# Reading a minibinder against Protocadherin Fat 4, side chain by side chain

The target was a cadherin domain of human Protocadherin Fat 4.

Target sequence: SRTSYYLDCPELTEIGSKVTQVFATDPDEGSNGQVFYFIKSQSEYFRINATTGEIFNKQILKYQNVTGFSNVNINRHSFIVTSSDRGKPSLISETTVTINIVDSNDNAPQF

Starting binder: NRPDREIARAMLRQIRYERAELRRSGSPEAAQLIRELADFGLDFASEHSPRLARRARRSLRRILQ

None of these binders was made or assayed, and every structure and outcome is a computed prediction.

## 1. L37Y

Leu37, on the binder's second helix, rested against the target's Phe36 and Ala50. With tyrosine there, the mutant ranked far below the starting design, the first incumbent. The model could not place it reliably, perhaps because the larger ring did not fit a leucine-sized space.

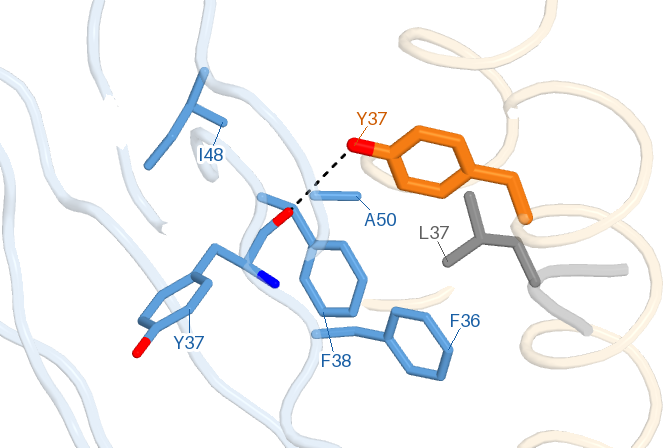
L37Y near target Phe36, Phe38 and Ala50, with the old side chain gray, the new one orange and target residues blue. Each close-up shows one of several predicted models, with close polar atoms joined by dashes; some don't hold up in repeat predictions, and the text doesn't count them.

## 2. R13Q and E18W

On the first helix, Arg13 hydrogen-bonded to the target backbone at Ile39 and Lys40 and lay against Ser41 and Gln42, while Glu18 only grazed target Ala50. Changing them to glutamine and tryptophan gave a mutant that underperformed in silico.

No dependable complex emerged. The shorter glutamine may have fallen short of arginine's backbone partners, but the pair alone could not show which change was responsible.

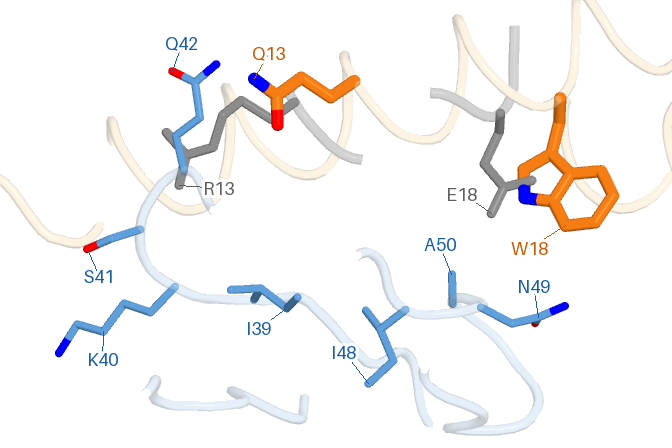
R13Q and E18W beside target Ile39 through Gln42 and Ile48 through Ala50.

## 3. A10R

The binder's small Ala10 was tucked against target Phe38 and Lys40. Arginine in its place made binding far less likely, by the model, and left the binder's position uncertain. A long side chain probably crowded this close approach, and it also brought a positive charge near the lysine.

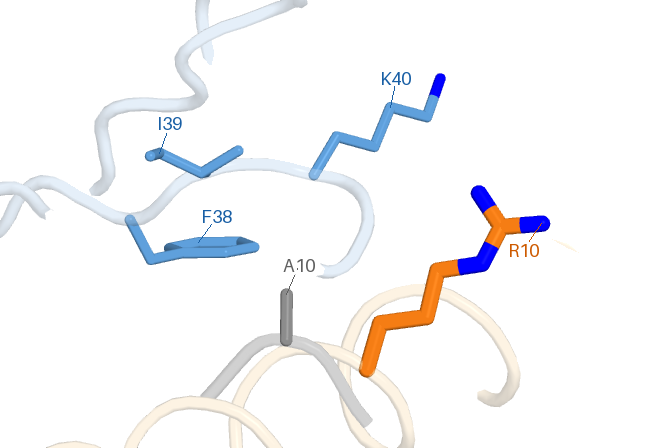
A10R with target Phe38, Ile39 and Lys40.

## 4. E18D and R61E

This mutant shortened Glu18, at the edge of target Ala50, and reversed the charge of Arg61, a third-helix residue with no lasting target contact. It ranked lower than the incumbent. Without a trustworthy modelled complex, the loss could not be assigned to either change.

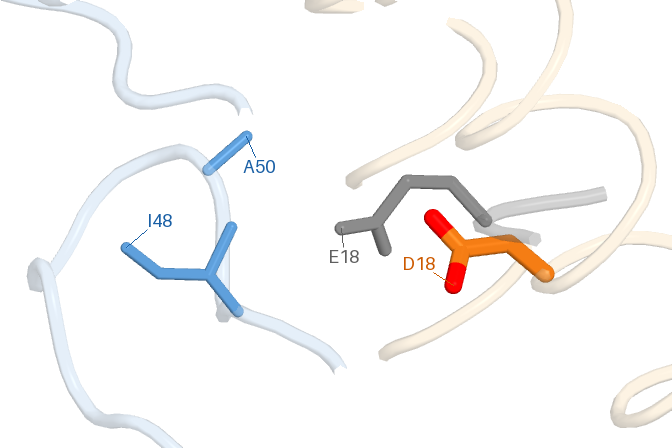
E18D next to target Ile48 and Ala50.

## 5. E18W

Here tryptophan alone replaced Glu18 and its faint contact with target Ala50. The mutant underperformed the incumbent in silico.

Trp18 merely brushed target Arg47 and Asn49. Binder Gln14 gained hydrogen bonds to the backbone of target Tyr37 and Ala50, but binder Ala10 came away from target Lys40. The bulky ring may have shifted the helix without finding a good seat itself.

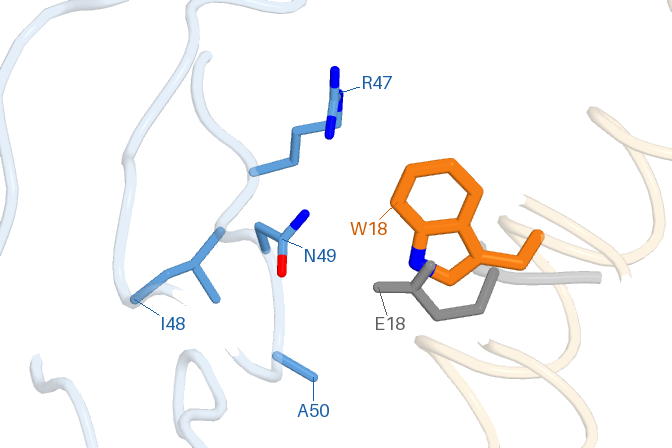
E18W alongside target Arg47, Ile48, Asn49 and Ala50.

## 6. Q14R

Binder Gln14 lay against target Phe38 and Ala50 and hydrogen-bonded to the backbone of Ile48. Its arginine mutant ranked far lower, with no reliable docking arrangement. Glutamine's compact amide can both donate and accept hydrogen bonds, and the longer, charged arginine probably could not reproduce that fit.

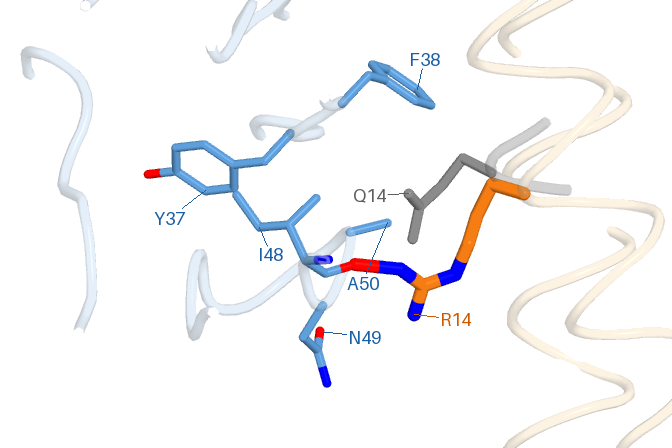
Q14R among target Tyr37, Phe38, Ile48 and Ala50.

## 7. E18G

Glycine removed the Glu18 side chain that had skimmed target Ala50. By the model, this mutant was less likely to bind.

Gly18 made no persistent contact. Binder Tyr17 picked up a hydrogen bond to target Lys58, but binder Ala10 and Phe44 lost touch with target Lys40 and Ile92, respectively. Glycine's flexibility may have loosened the first helix.

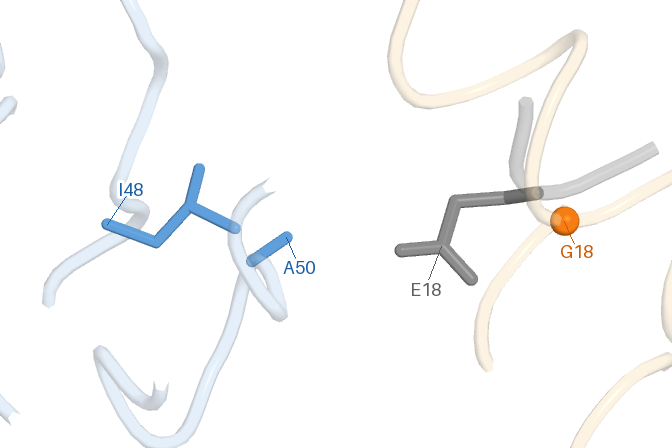
E18G near target Ile48 and Ala50.

## 8. E18S

Serine put a small polar group where Glu18 had just reached target Ala50. The mutant ranked below the incumbent. Ser18 did not engage the target, so the contacts explained little, though serine is generally less comfortable in a helix than glutamate.

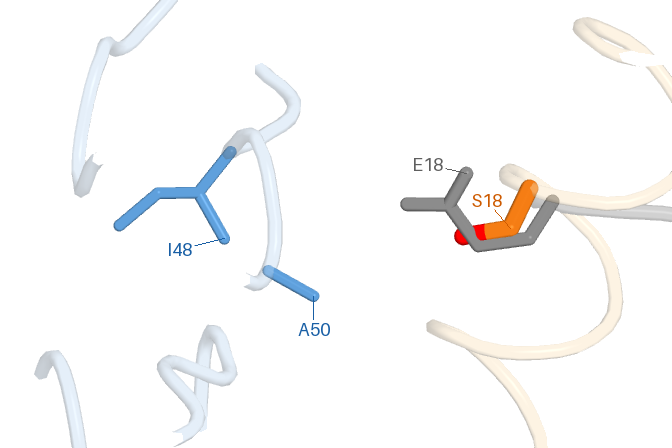
E18S with target Ile48 and Ala50.

## 9. Y17Q and D43E

Binder Tyr17 leaned on target Arg47, and Asp43, on the second helix, lightly touched target Arg86 and Lys88. With glutamine and glutamate in their places, the mutant ranked about level with the incumbent, which was retained.

Gln17 only skirted target Arg47 and Ile48, while the longer Glu43 formed a salt bridge with target Lys88. A loss and a gain may have cancelled, or neither may have mattered much.

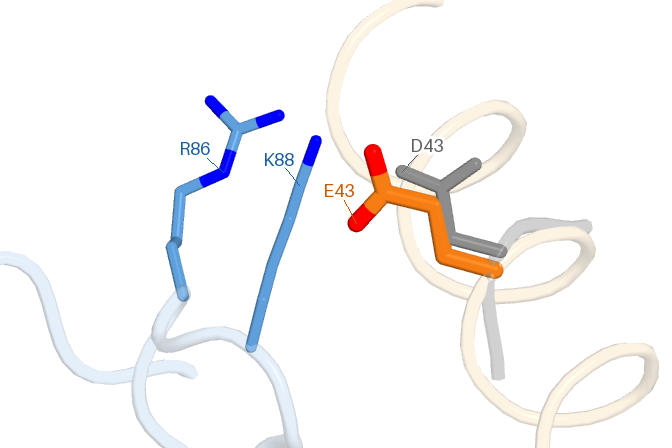
D43E beside target Arg86 and Lys88.

## 10. E18Y

Glu18, with its marginal hold on target Ala50, was changed to tyrosine. This mutant outperformed the starting design in silico and became the incumbent.

Tyr18 settled against target Ala50 and hydrogen-bonded to its backbone, and binder Gln14 added a bond to the backbone of target Tyr37. Tyrosine apparently combined a flat packing surface with a well-placed hydroxyl, which neither tryptophan nor the short side chains could offer.

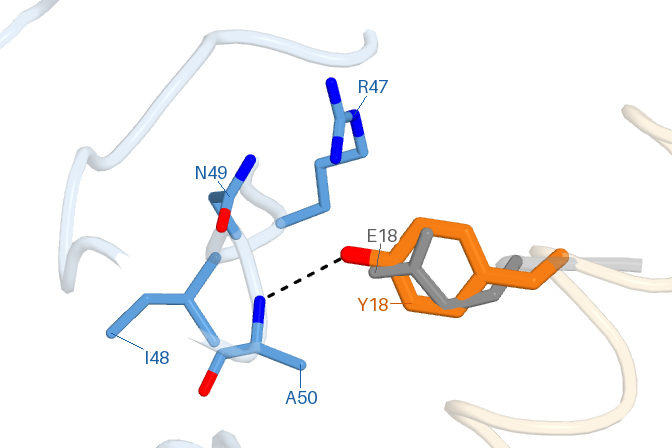
E18Y facing target Arg47, Ile48, Asn49 and Ala50.

## 11. Y18D

Aspartate replaced Tyr18, which had both touched target Ala50 and bonded to its backbone. The result ranked lower than the new incumbent. Asp18 held no regular contact, and the bond from binder Gln14 to target Tyr37 disappeared. Aspartate was probably too short to span the gap.

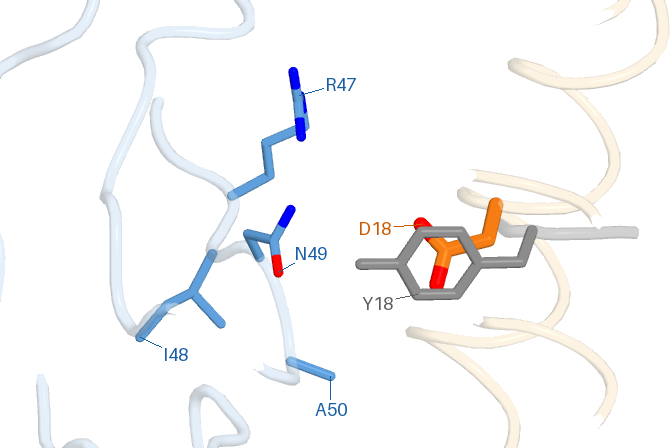
Y18D opposite target Arg47 through Ala50.

## 12. E36D and H48R

On the second helix, Glu36 hydrogen-bonded to target Gln34 and lay across target Phe36, while His48 had no consistent partner. Changed to aspartate and arginine, they gave a mutant that ranked far higher. Both changes joined E18Y in the incumbent.

The contacts did not explain the gain. Asp36 only grazed target Phe36 and Arg86, and Arg48 just reached target Ser90 and Ile92. Binder Ala10 lost contact with target Phe38, and binder Asp39 lost its salt bridge to Arg86. Neither change was tried alone, so neither could take the credit.

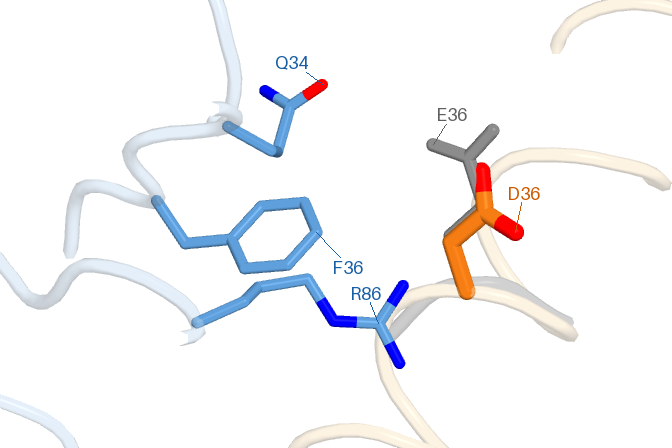
E36D with target Gln34, Phe36 and Arg86.

## 13. Y18M and E47L

Binder Tyr18 engaged target Ala50, while binder Glu47 sat against target Pro89 and hydrogen-bonded to the backbone and side chain of Ser90. Methionine and leucine at these positions made the design far less likely to bind, by the model.

Met18 scarcely reached Ala50, and Leu47 left the interface. Binder Ile7 and Leu37 also lost target contacts, although Leu33 gained one. Each change removed a hydrogen-bonding group, a plausible cause, but their shares could not be separated.

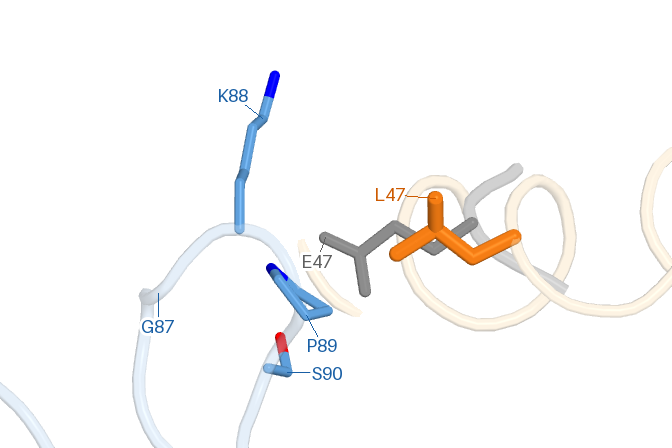
E47L beside the target loop from Gly87 to Ser90.

## 14. A10L

In the incumbent, Ala10 rested on target Lys40. The leucine mutant underperformed by a wide margin in silico.

Leu10 touched both Phe38 and Lys40 of the target, and some contacts appeared elsewhere, including the salt bridge from binder Asp39 to target Arg86. However, binder Arg13 lost its bond to the Lys40 backbone, binder Phe40 left Phe38, and binder Asp43 lost a salt bridge to target Lys88. Together with A10R, this suggested that bulk at position 10 disturbed the fit regardless of charge.

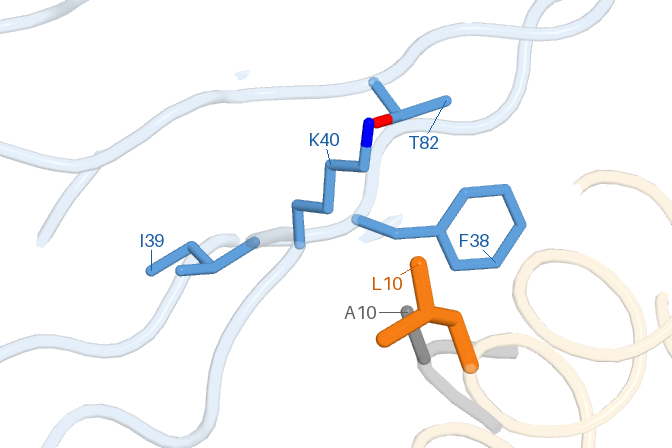
A10L among target Phe38, Ile39, Lys40 and Thr82.

## 15. Y17E

Binder Tyr17, which lay along target Arg47 and hydrogen-bonded to it, became glutamate. The mutant ranked lower.

Glu17 paired with target Lys58 instead of Arg47. Binder Gln14 and Tyr18 gained bonds to the target backbone, but binder Glu6, Ile7 and Arg13 each lost an interaction. The new salt bridge may have drawn the first helix into a less favorable position.

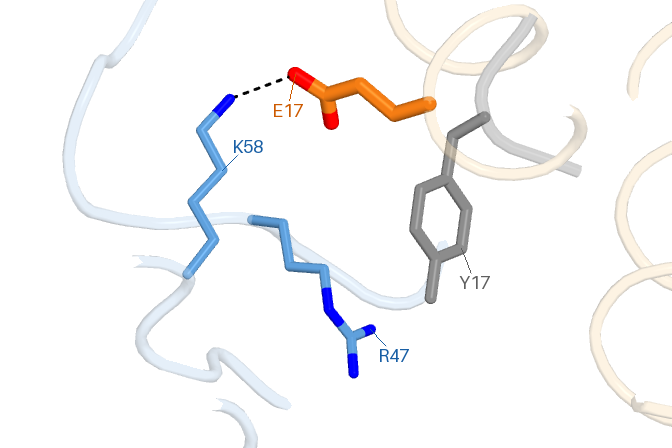
Y17E with target Arg47 and Lys58.

## 16. F40L

The binder's Phe40 sat on a patch formed by target Phe36, Phe38 and Ser84. With leucine there, the model judged binding more likely, and F40L was carried into the incumbent.

Leu40 kept the same partners, while binder Leu33 and Asp36 now also pressed against target Phe36. The smaller hydrophobic side chain probably let the second helix settle more closely.

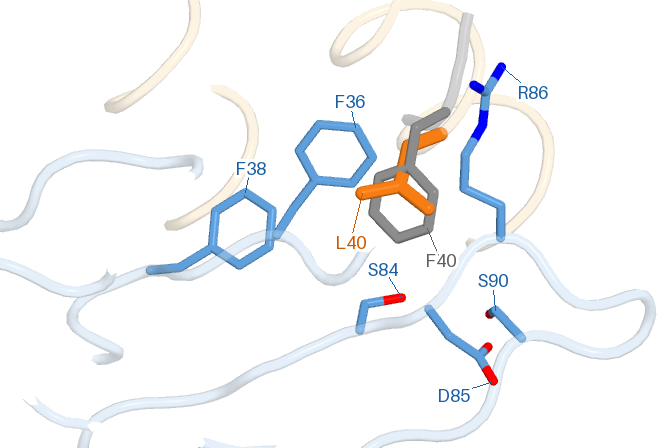
F40L over target Phe36, Phe38 and Ser84.

## 17. Y17W

Tryptophan enlarged the ring of Tyr17, which rested against target Arg47. The ranking was essentially unchanged, and the incumbent kept its tyrosine. Trp17 made the same contact, suggesting that either aromatic face could serve the arginine.

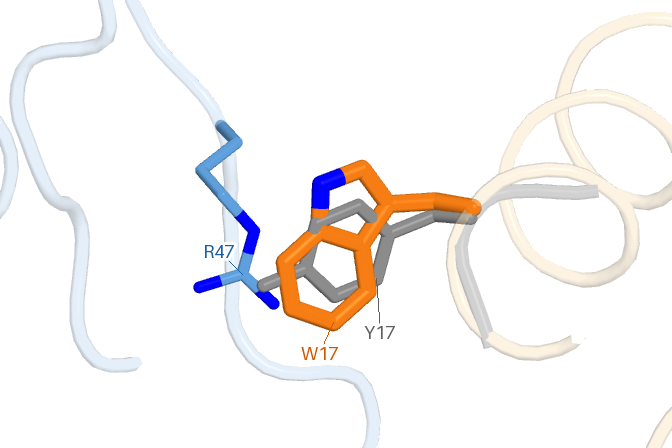
Y17W next to target Arg47.

## 18. M11Y and Q14M

Binder Met11 and Gln14 both touched target Phe38, and Gln14 also contacted target Ala50 and bonded to the backbone of Tyr37 and Ile48. With tyrosine at 11 and methionine at 14, the mutant ranked far below the incumbent.

The model found no convincing complex. Methionine lacks glutamine's hydrogen-bonding amide, and tyrosine may have crowded Phe38, so either change or both could have been responsible.

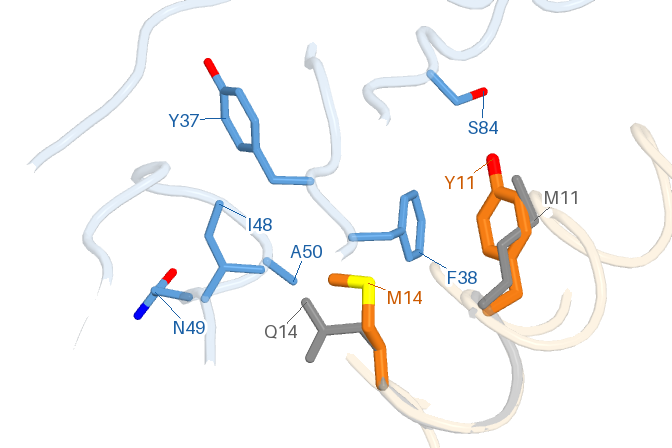
Q14M and M11Y, laid onto the earlier design's pose, near target Tyr37, Phe38, Ile48 and Ala50.

## The final design and what the target wants

The best design overall carried E18Y, E36D, F40L and H48R. It ranked far above the start, and its interface was predicted with confidence.

Final binder: NRPDREIARAMLRQIRYYRAELRRSGSPEAAQLIRDLADLGLDFASERSPRLARRARRSLRRILQ

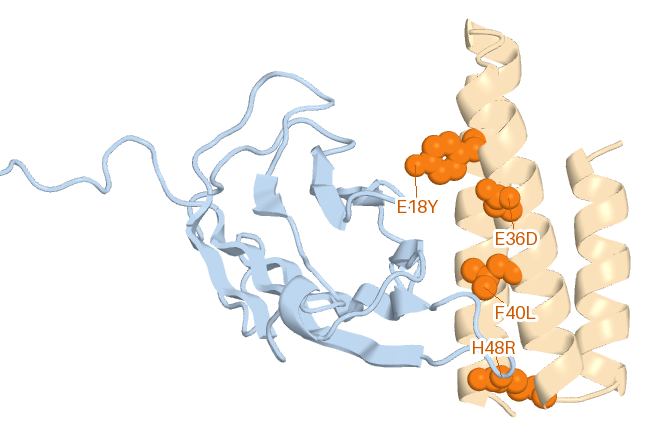
The whole final complex, with the target pale blue, the binder pale orange and side chains that differ from the start as orange spheres.

The predictions favored a hydrophobic cover over target Phe36 and Phe38, supplied by binder Met11, Leu33, Leu37 and Leu40. At both 37 and 40, leucine ranked above the aromatic alternative.

Around that patch, they favored side chains able to hydrogen-bond to the target backbone: binder Arg13 to the stretch from Ile39 to Ser41, Gln14 to Tyr37 and Ile48, Tyr18 to Ala50, and Glu47 to Ser90. Binder position 17 accepted either tyrosine or tryptophan against target Arg47, and binder Phe44 covered target Ile92. Binder Asp36 and Arg48 were favored as a pair, for unclear reasons.

By the model, the things to avoid in the binder were bulk at position 10, arginine at 14, glutamate at 17, short side chains or tryptophan at 18, tyrosine at 37, and combinations that removed the polar groups holding the target backbone.